# Mutations in a minibinder against a carboxypeptidase regulatory-like domain

The target was a carboxypeptidase regulatory-like domain-containing protein from Planctomycetota.

Target sequence: MASLGLFLASGCSEGPELGIVSGTVKLQGQAVPFAYVMFQPVDPPGTYGAAYTKADGTYELRFSESRNGATLGKHQVKIRTASTDEIQVEDKNTGLMVTPELPKGYQGRLEFEFDRTVASGSNAHDFDLDPTKVPKPAKTSGTRRVRRAAFLP

Starting binder sequence: MEILRRKLKLAEEIYLEVYELYEEGEIDLDDYKFEVQALIRLASENLRNAFGEEAEEAFEEFERFFRENEEEYKEAFEEFLRIFRRVIQ

Predicted starting complex, target first:
């Protein structure tokens, strides 16, 4: 009987302690919009934190639907830049599809990897992308005709 | 409300396209998982921006489902759509 009560009380686990993570993604000092930033914990493995960068290249990780941040400890960070087709937006004045301003040297959809550690409290993690150091191109030929930027707030 | 319904329809279209690419072998399982995770994150950000606290129960419901069904990315997206449709009505 007491063990059953303890079992029910264990359902009050609220998940792991998180650090708040924010920062910027840039390429040659210029903001990278609509890049997907994912912090995947590695030791121990677990639930990732992720976010898309805004037009100014800033991001703030979301851990779950109700919590921001990422678990404490070491993470493998994956950052995927978007193809120009993915970030086209409608110009309200003309109705034409346009690409927002992109950094010089922007090469479409690429995947970058970094290592970072998340501590309790607030964490600032900035990323400077270097397309000459990409381990390999992104595997997906992608959702060529799908304009995911329409989801941006 | 119509804007949110259009976004939900777009999310479903994107998912179907990603699933089709995976099923046809154009992308592998890792790429499929990554694309689905990214899509769920985009859709949930829109839900949070539109409804805030009104959708809190929906967020808790999905979070429990996802925790209990790790690695079931097709089922996770389908469940997210079901919840999102219910909130939008």

Nothing was measured in the lab, and every structure and effect described here is a computed prediction.

## Side chains on helices 1 to 3

The first mutant, Asp31Glu/Glu35Arg/Arg64Asn, changed two residues on binder helix 2 and one on helix 3. The starting design, which served as the first template, had no reliable placement on the target, so their contacts were unknown. The combination was predicted to reduce affinity. The mutant could not be placed reliably either, and no contact explained the decline.

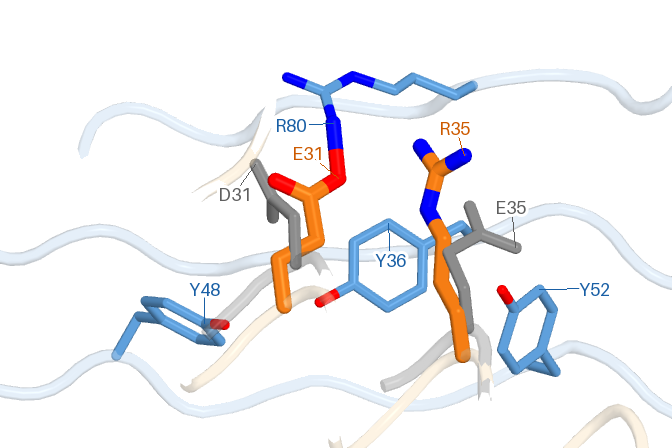
Glu35Arg and Asp31Glu near target Tyr36, Tyr48, Tyr52 and Arg80, with the old binder laid onto the new pose (old side chains gray, new ones orange, target residues blue). Only one of the repeated predictions is pictured each time, with dashes for its possible hydrogen bonds; the discussion ignores those that don't recur across predictions.

Leu21Glu/Gln37Arg put charges on helices 1 and 2 of the same template, again at positions without known contacts. With these mutations, binding was expected to be poorer. The binding mode remained uncertain, and neither charge could be singled out.

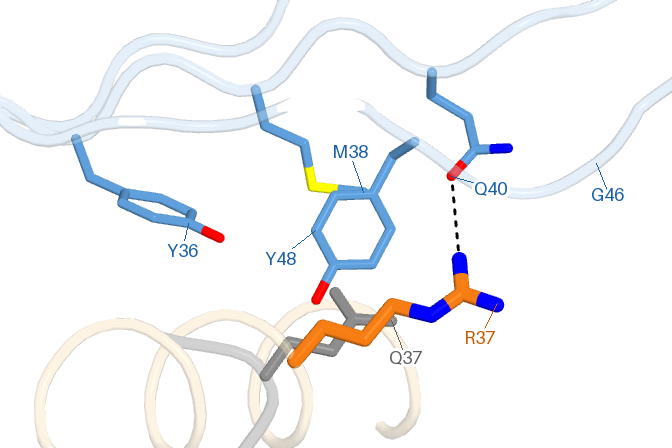
Gln37Arg with target Tyr36, Met38, Gln40 and Tyr48.

Glu17Val exchanged an acid on helix 1, whose partners were also unknown, for a branched hydrophobic residue. The predicted consequence was weakened binding. Valine generally suits helices less well than glutamate, but without a dependable complex the cause remained open.

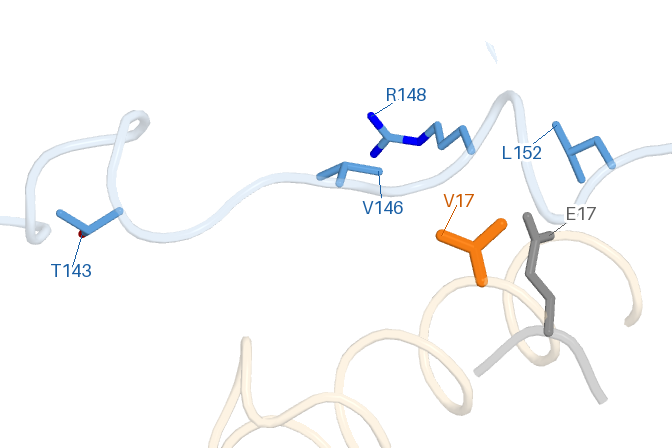
Glu17Val with target Thr143, Val146, Arg148 and Leu152.

## Position 37 on helix 2

Gln37Ser shortened a polar side chain that had no assignable contacts in the starting design. This binder was predicted to be tighter, and it became the template. A well-defined complex now appeared, in which Ser37 hydrogen-bonded to target Tyr36 and lay against target Tyr48. A small hydroxyl-bearing residue probably let the helix settle close to these rings while supplying a polar contact.

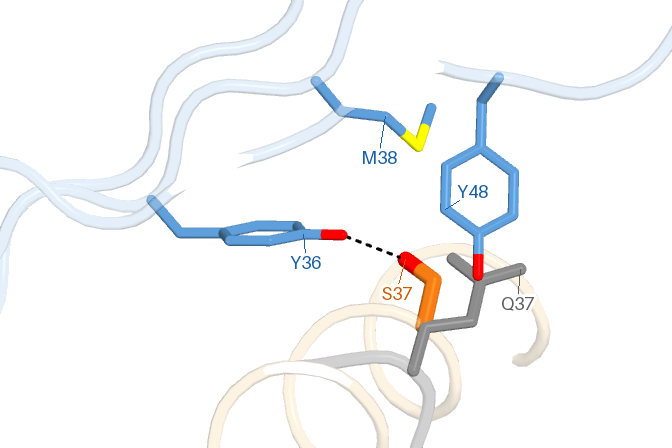
Gln37Ser with target Tyr36, Met38 and Tyr48.

Ser37Val then replaced the serine that touched both tyrosines. The modelled complex bound far less tightly than the template, and the defined binding mode disappeared. Valine has no hydroxyl and adds a branch next to the backbone, so a lost hydrogen bond, crowding or both could have been responsible. Ser37 was retained.

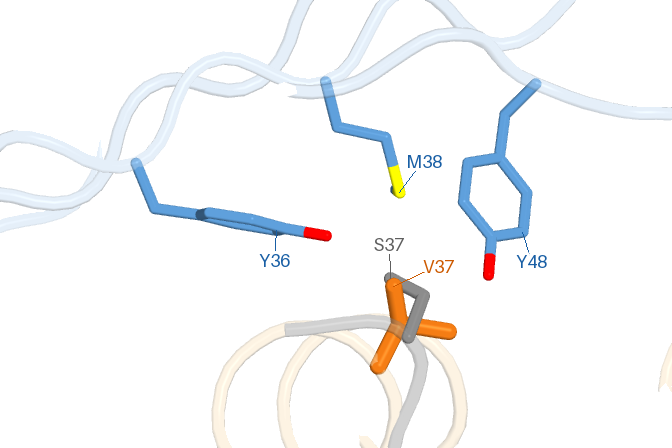
Ser37Val with target Tyr36, Met38 and Tyr48.

## Helix 2 and its flanking helices

Leu42Lys/Glu45Gln/Glu56Tyr altered a leucine that rested on target Phe34, Tyr52 and Phe151. Binder Glu45, also on helix 2, only grazed target Arg62 and Pro153, and Glu56 on helix 3 grazed target Glu65. The set was predicted to reduce affinity sharply. No credible placement remained. Putting a charged lysine into an aromatic patch was the most plausible cause, although the three mutations were not tested separately.

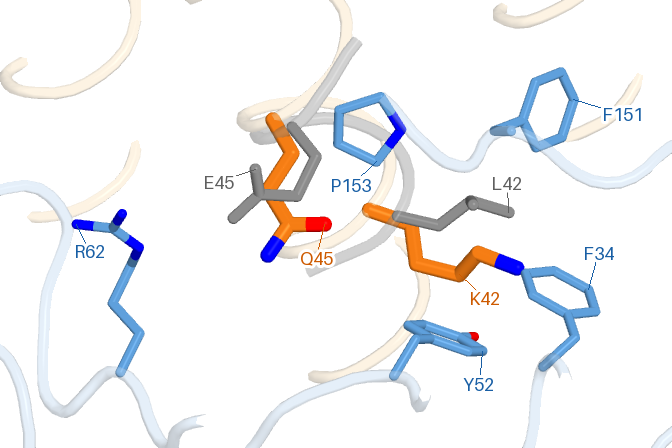
Leu42Lys and Glu45Gln near target Phe34, Tyr52, Arg62, Phe151 and Pro153, with the mutant laid onto the template's pose.

Leu21Phe/Glu35Asp enlarged a helix 1 residue that brushed target Lys139 and Thr140, and shortened an acid on helix 2. That acid, Glu35, formed salt bridges with target Arg80 and Arg109, lay near the like-charged Glu111 and leaned on Thr140. With both mutations, binding was expected to be poorer. Phe21 reached target Gly142 and Arg145, and Asp35 kept the same charged neighbours but no longer touched Thr140. Binder Ile27 also lost its contact with target Lys139. The pair may have disturbed the fit against this loop even though the salt bridges survived.

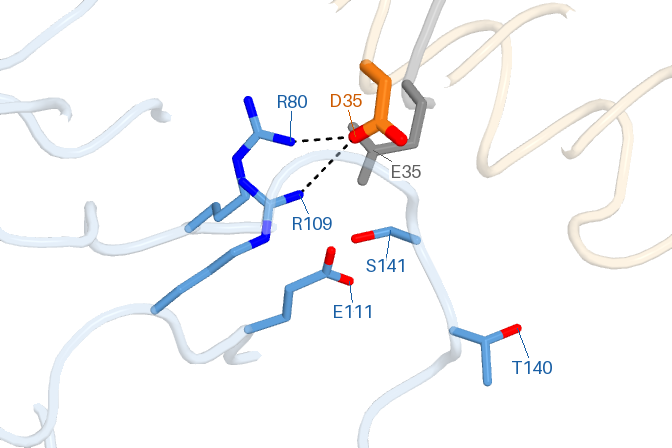
Glu35Asp with target Arg80, Arg109, Glu111 and Thr140.

Leu10Asn/Ala38Ser made two nonpolar positions polar. Leu10 on helix 1 had rested against target Arg148 and Phe151, while Ala38 on helix 2 touched target Tyr36 and made a backbone hydrogen bond with Tyr52. The computed consequence was strengthened binding, and both mutations entered the template. Asn10 made only slight contact with target Arg144. Ser38 kept the alanine's interactions and added a hydrogen bond to target Arg80 and a backbone hydrogen bond with Tyr36. Binder Lys33 also gained a hydrogen bond to target Gln40. These polar contacts probably outweighed the lost leucine packing, but the serine's share was not isolated.

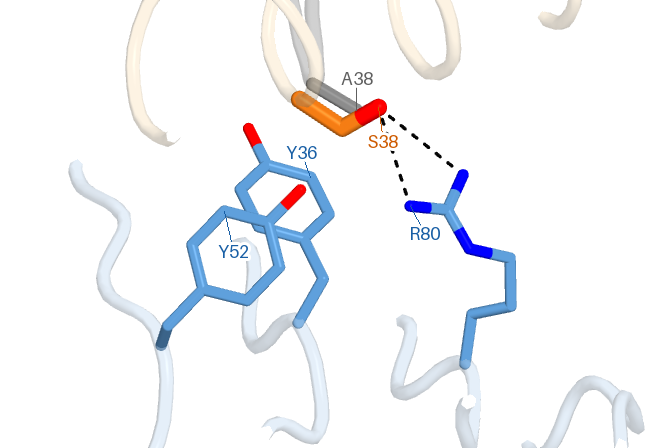
Ala38Ser with target Tyr36, Tyr52 and Arg80.

Leu39Tyr/Ser44Phe introduced two aromatic rings on helix 2. Leu39 had been in marginal contact with target Tyr52, and Ser44 had hydrogen-bonded to target Glu65. This binder was predicted to be looser than the template. Tyr39 found a hydrogen bond to target Arg109, but Phe44 had no consistent partner and the binder shifted. Ser38 lost its backbone bond with target Tyr36, and binder Arg41 lost its contacts with target Arg62 and Glu65. One new bond apparently did not compensate for the disrupted network.

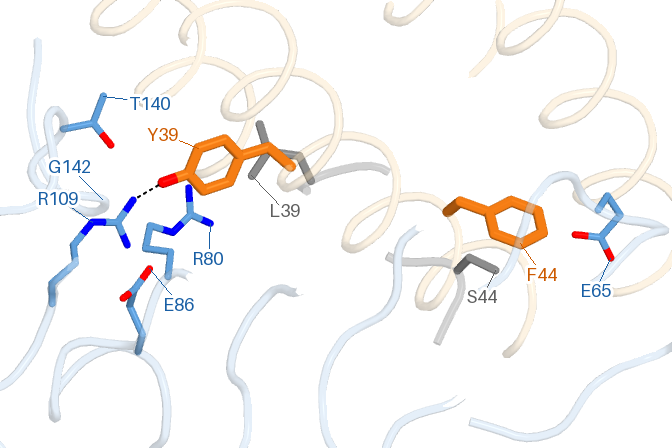
Leu39Tyr and Ser44Phe with target Glu65, Arg80, Glu86 and Arg109.

Leu29Glu/Arg41Leu/Ala76Ile changed one interface residue and two, Leu29 on helix 2 and Ala76 on helix 4, that had no regular contact with the target. Arg41 lay across target Tyr36, Ala51, Tyr52 and Arg62 and formed a salt bridge with Glu65, but its positive charge sat close to that of Arg62. The modelled complex bound more tightly than the template, and all three mutations were carried forward.

Leu41 nestled against target Tyr36, Ala50, Ala51 and Tyr52, while Glu29 and Ile76 stayed out of the interface. The binder shifted, moving its Glu63 away from target Ser64 and the like-charged Glu65, and its Arg67 off target Thr47. Leucine probably suited the largely nonpolar patch and removed a repulsion, although indirect effects of the other two mutations could not be excluded.

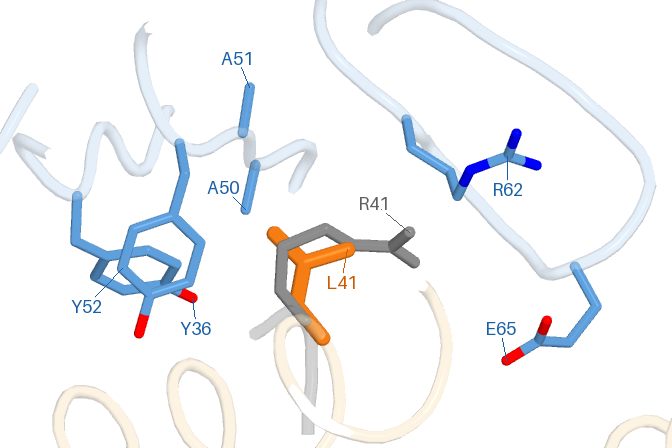
Arg41Leu with target Tyr36, Ala50, Ala51, Tyr52, Arg62 and Glu65.

## Around target Tyr36 and Tyr48

Leu21Ala/Ser37Glu trimmed a leucine that lightly touched target Thr140 and Thr143, and replaced the serine that engaged target Tyr36 and Tyr48. The pair was predicted to reduce affinity severely. The binder could no longer be positioned with confidence. Glutamine, arginine, valine and now glutamate at position 37 had all appeared in designs lacking a defined complex, suggesting that the site needed a small polar residue. Ala21 may also have contributed.

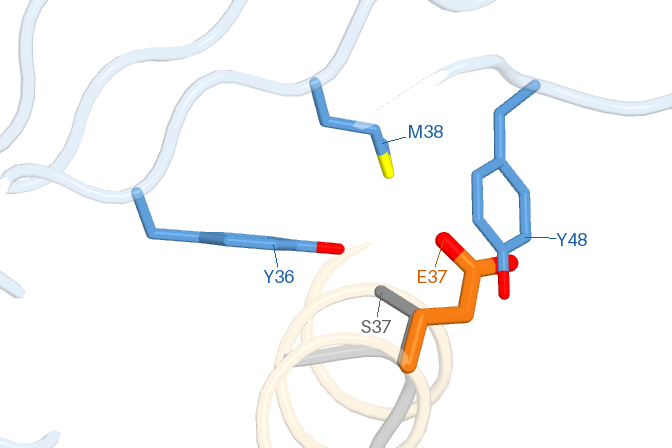
Ser37Glu near target Tyr36, Met38 and Tyr48, with the mutant laid onto the template's pose.

Asn10Phe/Phe34Glu added a ring to helix 1 and removed one from helix 2. Asn10 had no persistent contact in this template, whereas binder Phe34 sat against target Tyr36, Met38, Lys78 and Arg80. With these mutations, binding was expected to be much poorer, and no defined complex was obtained. Glutamate might have paired with the two basic residues, but it probably could not replace a ring covering Tyr36, Met38 and the hydrocarbon stems of the lysine and arginine. The effect of Phe10 alone was unknown.

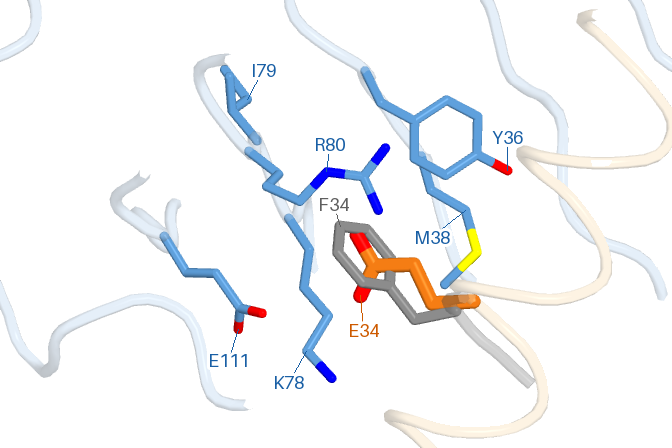
Phe34Glu near target Tyr36, Met38, Lys78, Arg80 and Glu111, with the mutant laid onto the template's pose.

Tyr73Val removed a ring on binder helix 4 that rested on target Tyr48. The predicted consequence was greatly weakened binding. Val73 made no lasting contact, the binder moved, and salt bridges broke between binder Asp31 and target Lys78 and between binder Arg48 and target Glu65. The tyrosine seemed to help hold the whole binder in position, from a distance valine could not span.

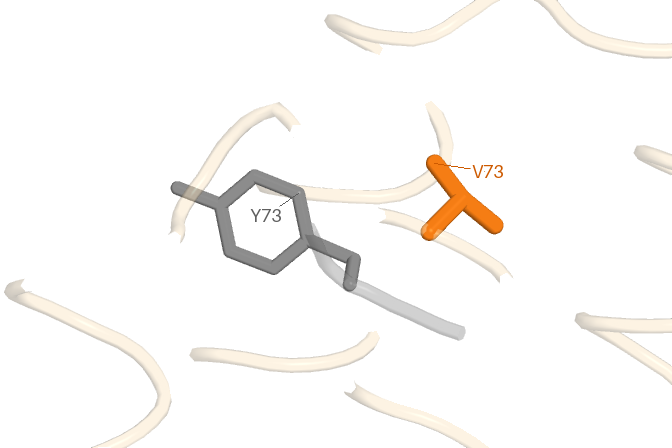
Tyr73Val, with the old binder laid onto the new pose and no target residue close enough to be drawn.

## Helix 1 and the target's C-terminal loop

Lys7Ser replaced a helix 1 lysine that just reached target Leu152. This binder was predicted to be tighter, and it became the template. Ser7 touched Leu152 just as lightly, while binder Ile14 gained packing against target Arg147. The contacts at position 7 did not explain the gain, though removing a positive charge may have helped the helix approach this arginine-rich loop.

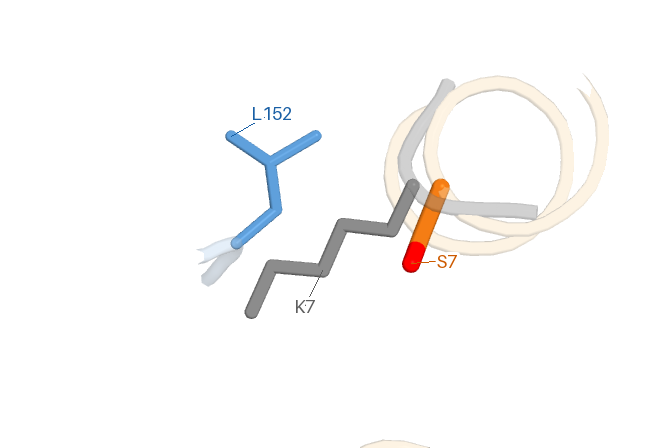
Lys7Ser with target Leu152.

Leu21Arg put a positive charge where the leucine now lay against target Thr140 and Thr143. The modelled complex bound about as tightly as the template, so Leu21 was kept. Arg21 skimmed target Lys139, Thr140 and Ser141, and binder Leu42 picked up contact with target Phe34. This tolerance suggested that the leucine's packing was not essential.

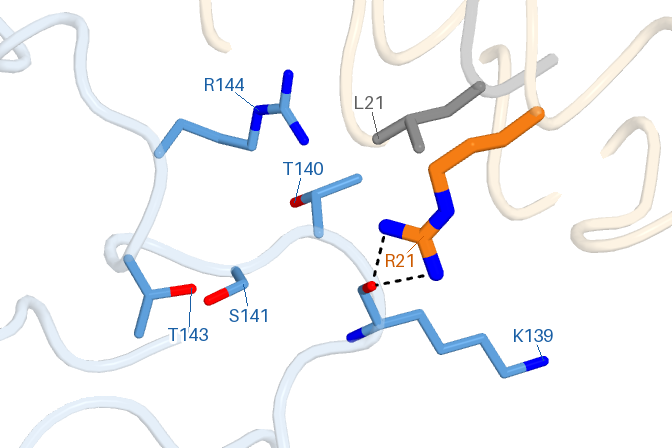
Leu21Arg with target Lys139, Thr140, Ser141, Thr143 and Arg144.

## The interface as a whole

The best design carried Lys7Ser/Leu10Asn/Leu29Glu/Gln37Ser/Ala38Ser/Arg41Leu/Ala76Ile. It had a confidently modelled interface and was predicted to bind far better than the starting design.

Final binder sequence: MEILRRSLKNAEEIYLEVYELYEEGEIDEDDYKFEVSSLILLASENLRNAFGEEAEEAFEEFERFFRENEEEYKEIFEEFLRIFRRVIQ

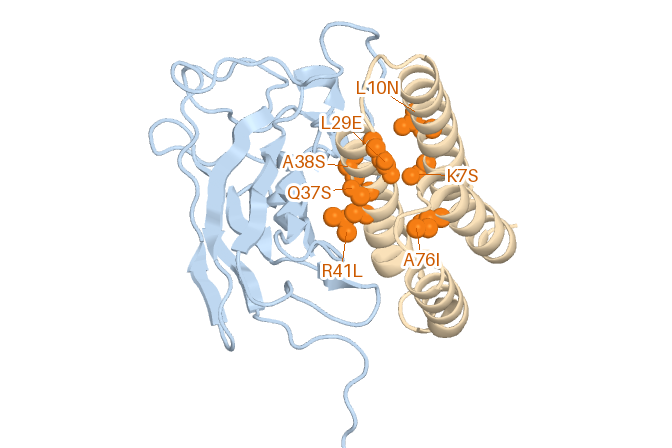
The final complex, with the target in pale blue, the binder in pale orange and side chains that differ from the start as orange spheres.

The predictions favored a binder with helix 2 laid across the target's strands around Tyr36 and Tyr52. Single mutations supported serine at binder position 37, beside target Tyr36 and Tyr48, and a large aromatic residue at 73, against Tyr48. They also favored serine over lysine at 7. Combined mutations pointed, less directly, to a ring at 34, a small hydrogen-bonding residue at 38, and nonpolar side chains such as leucine at 41 and 42.

Around this core, the favored design matched the target's charges. Binder Asp31 paired with target Lys78 and Lys139, and binder Glu35 with target Arg80, Arg109 and Arg147. Binder Glu20 and Glu45 met target Arg144 and Arg62, respectively, while binder Ser44 and Arg48 engaged target Glu65. The predictions argued against branched or long side chains at 37 and a small one at 73. With less certainty, they also disfavored charges at 34, 41 and 42, and the pairing of bulky rings at 39 and 44.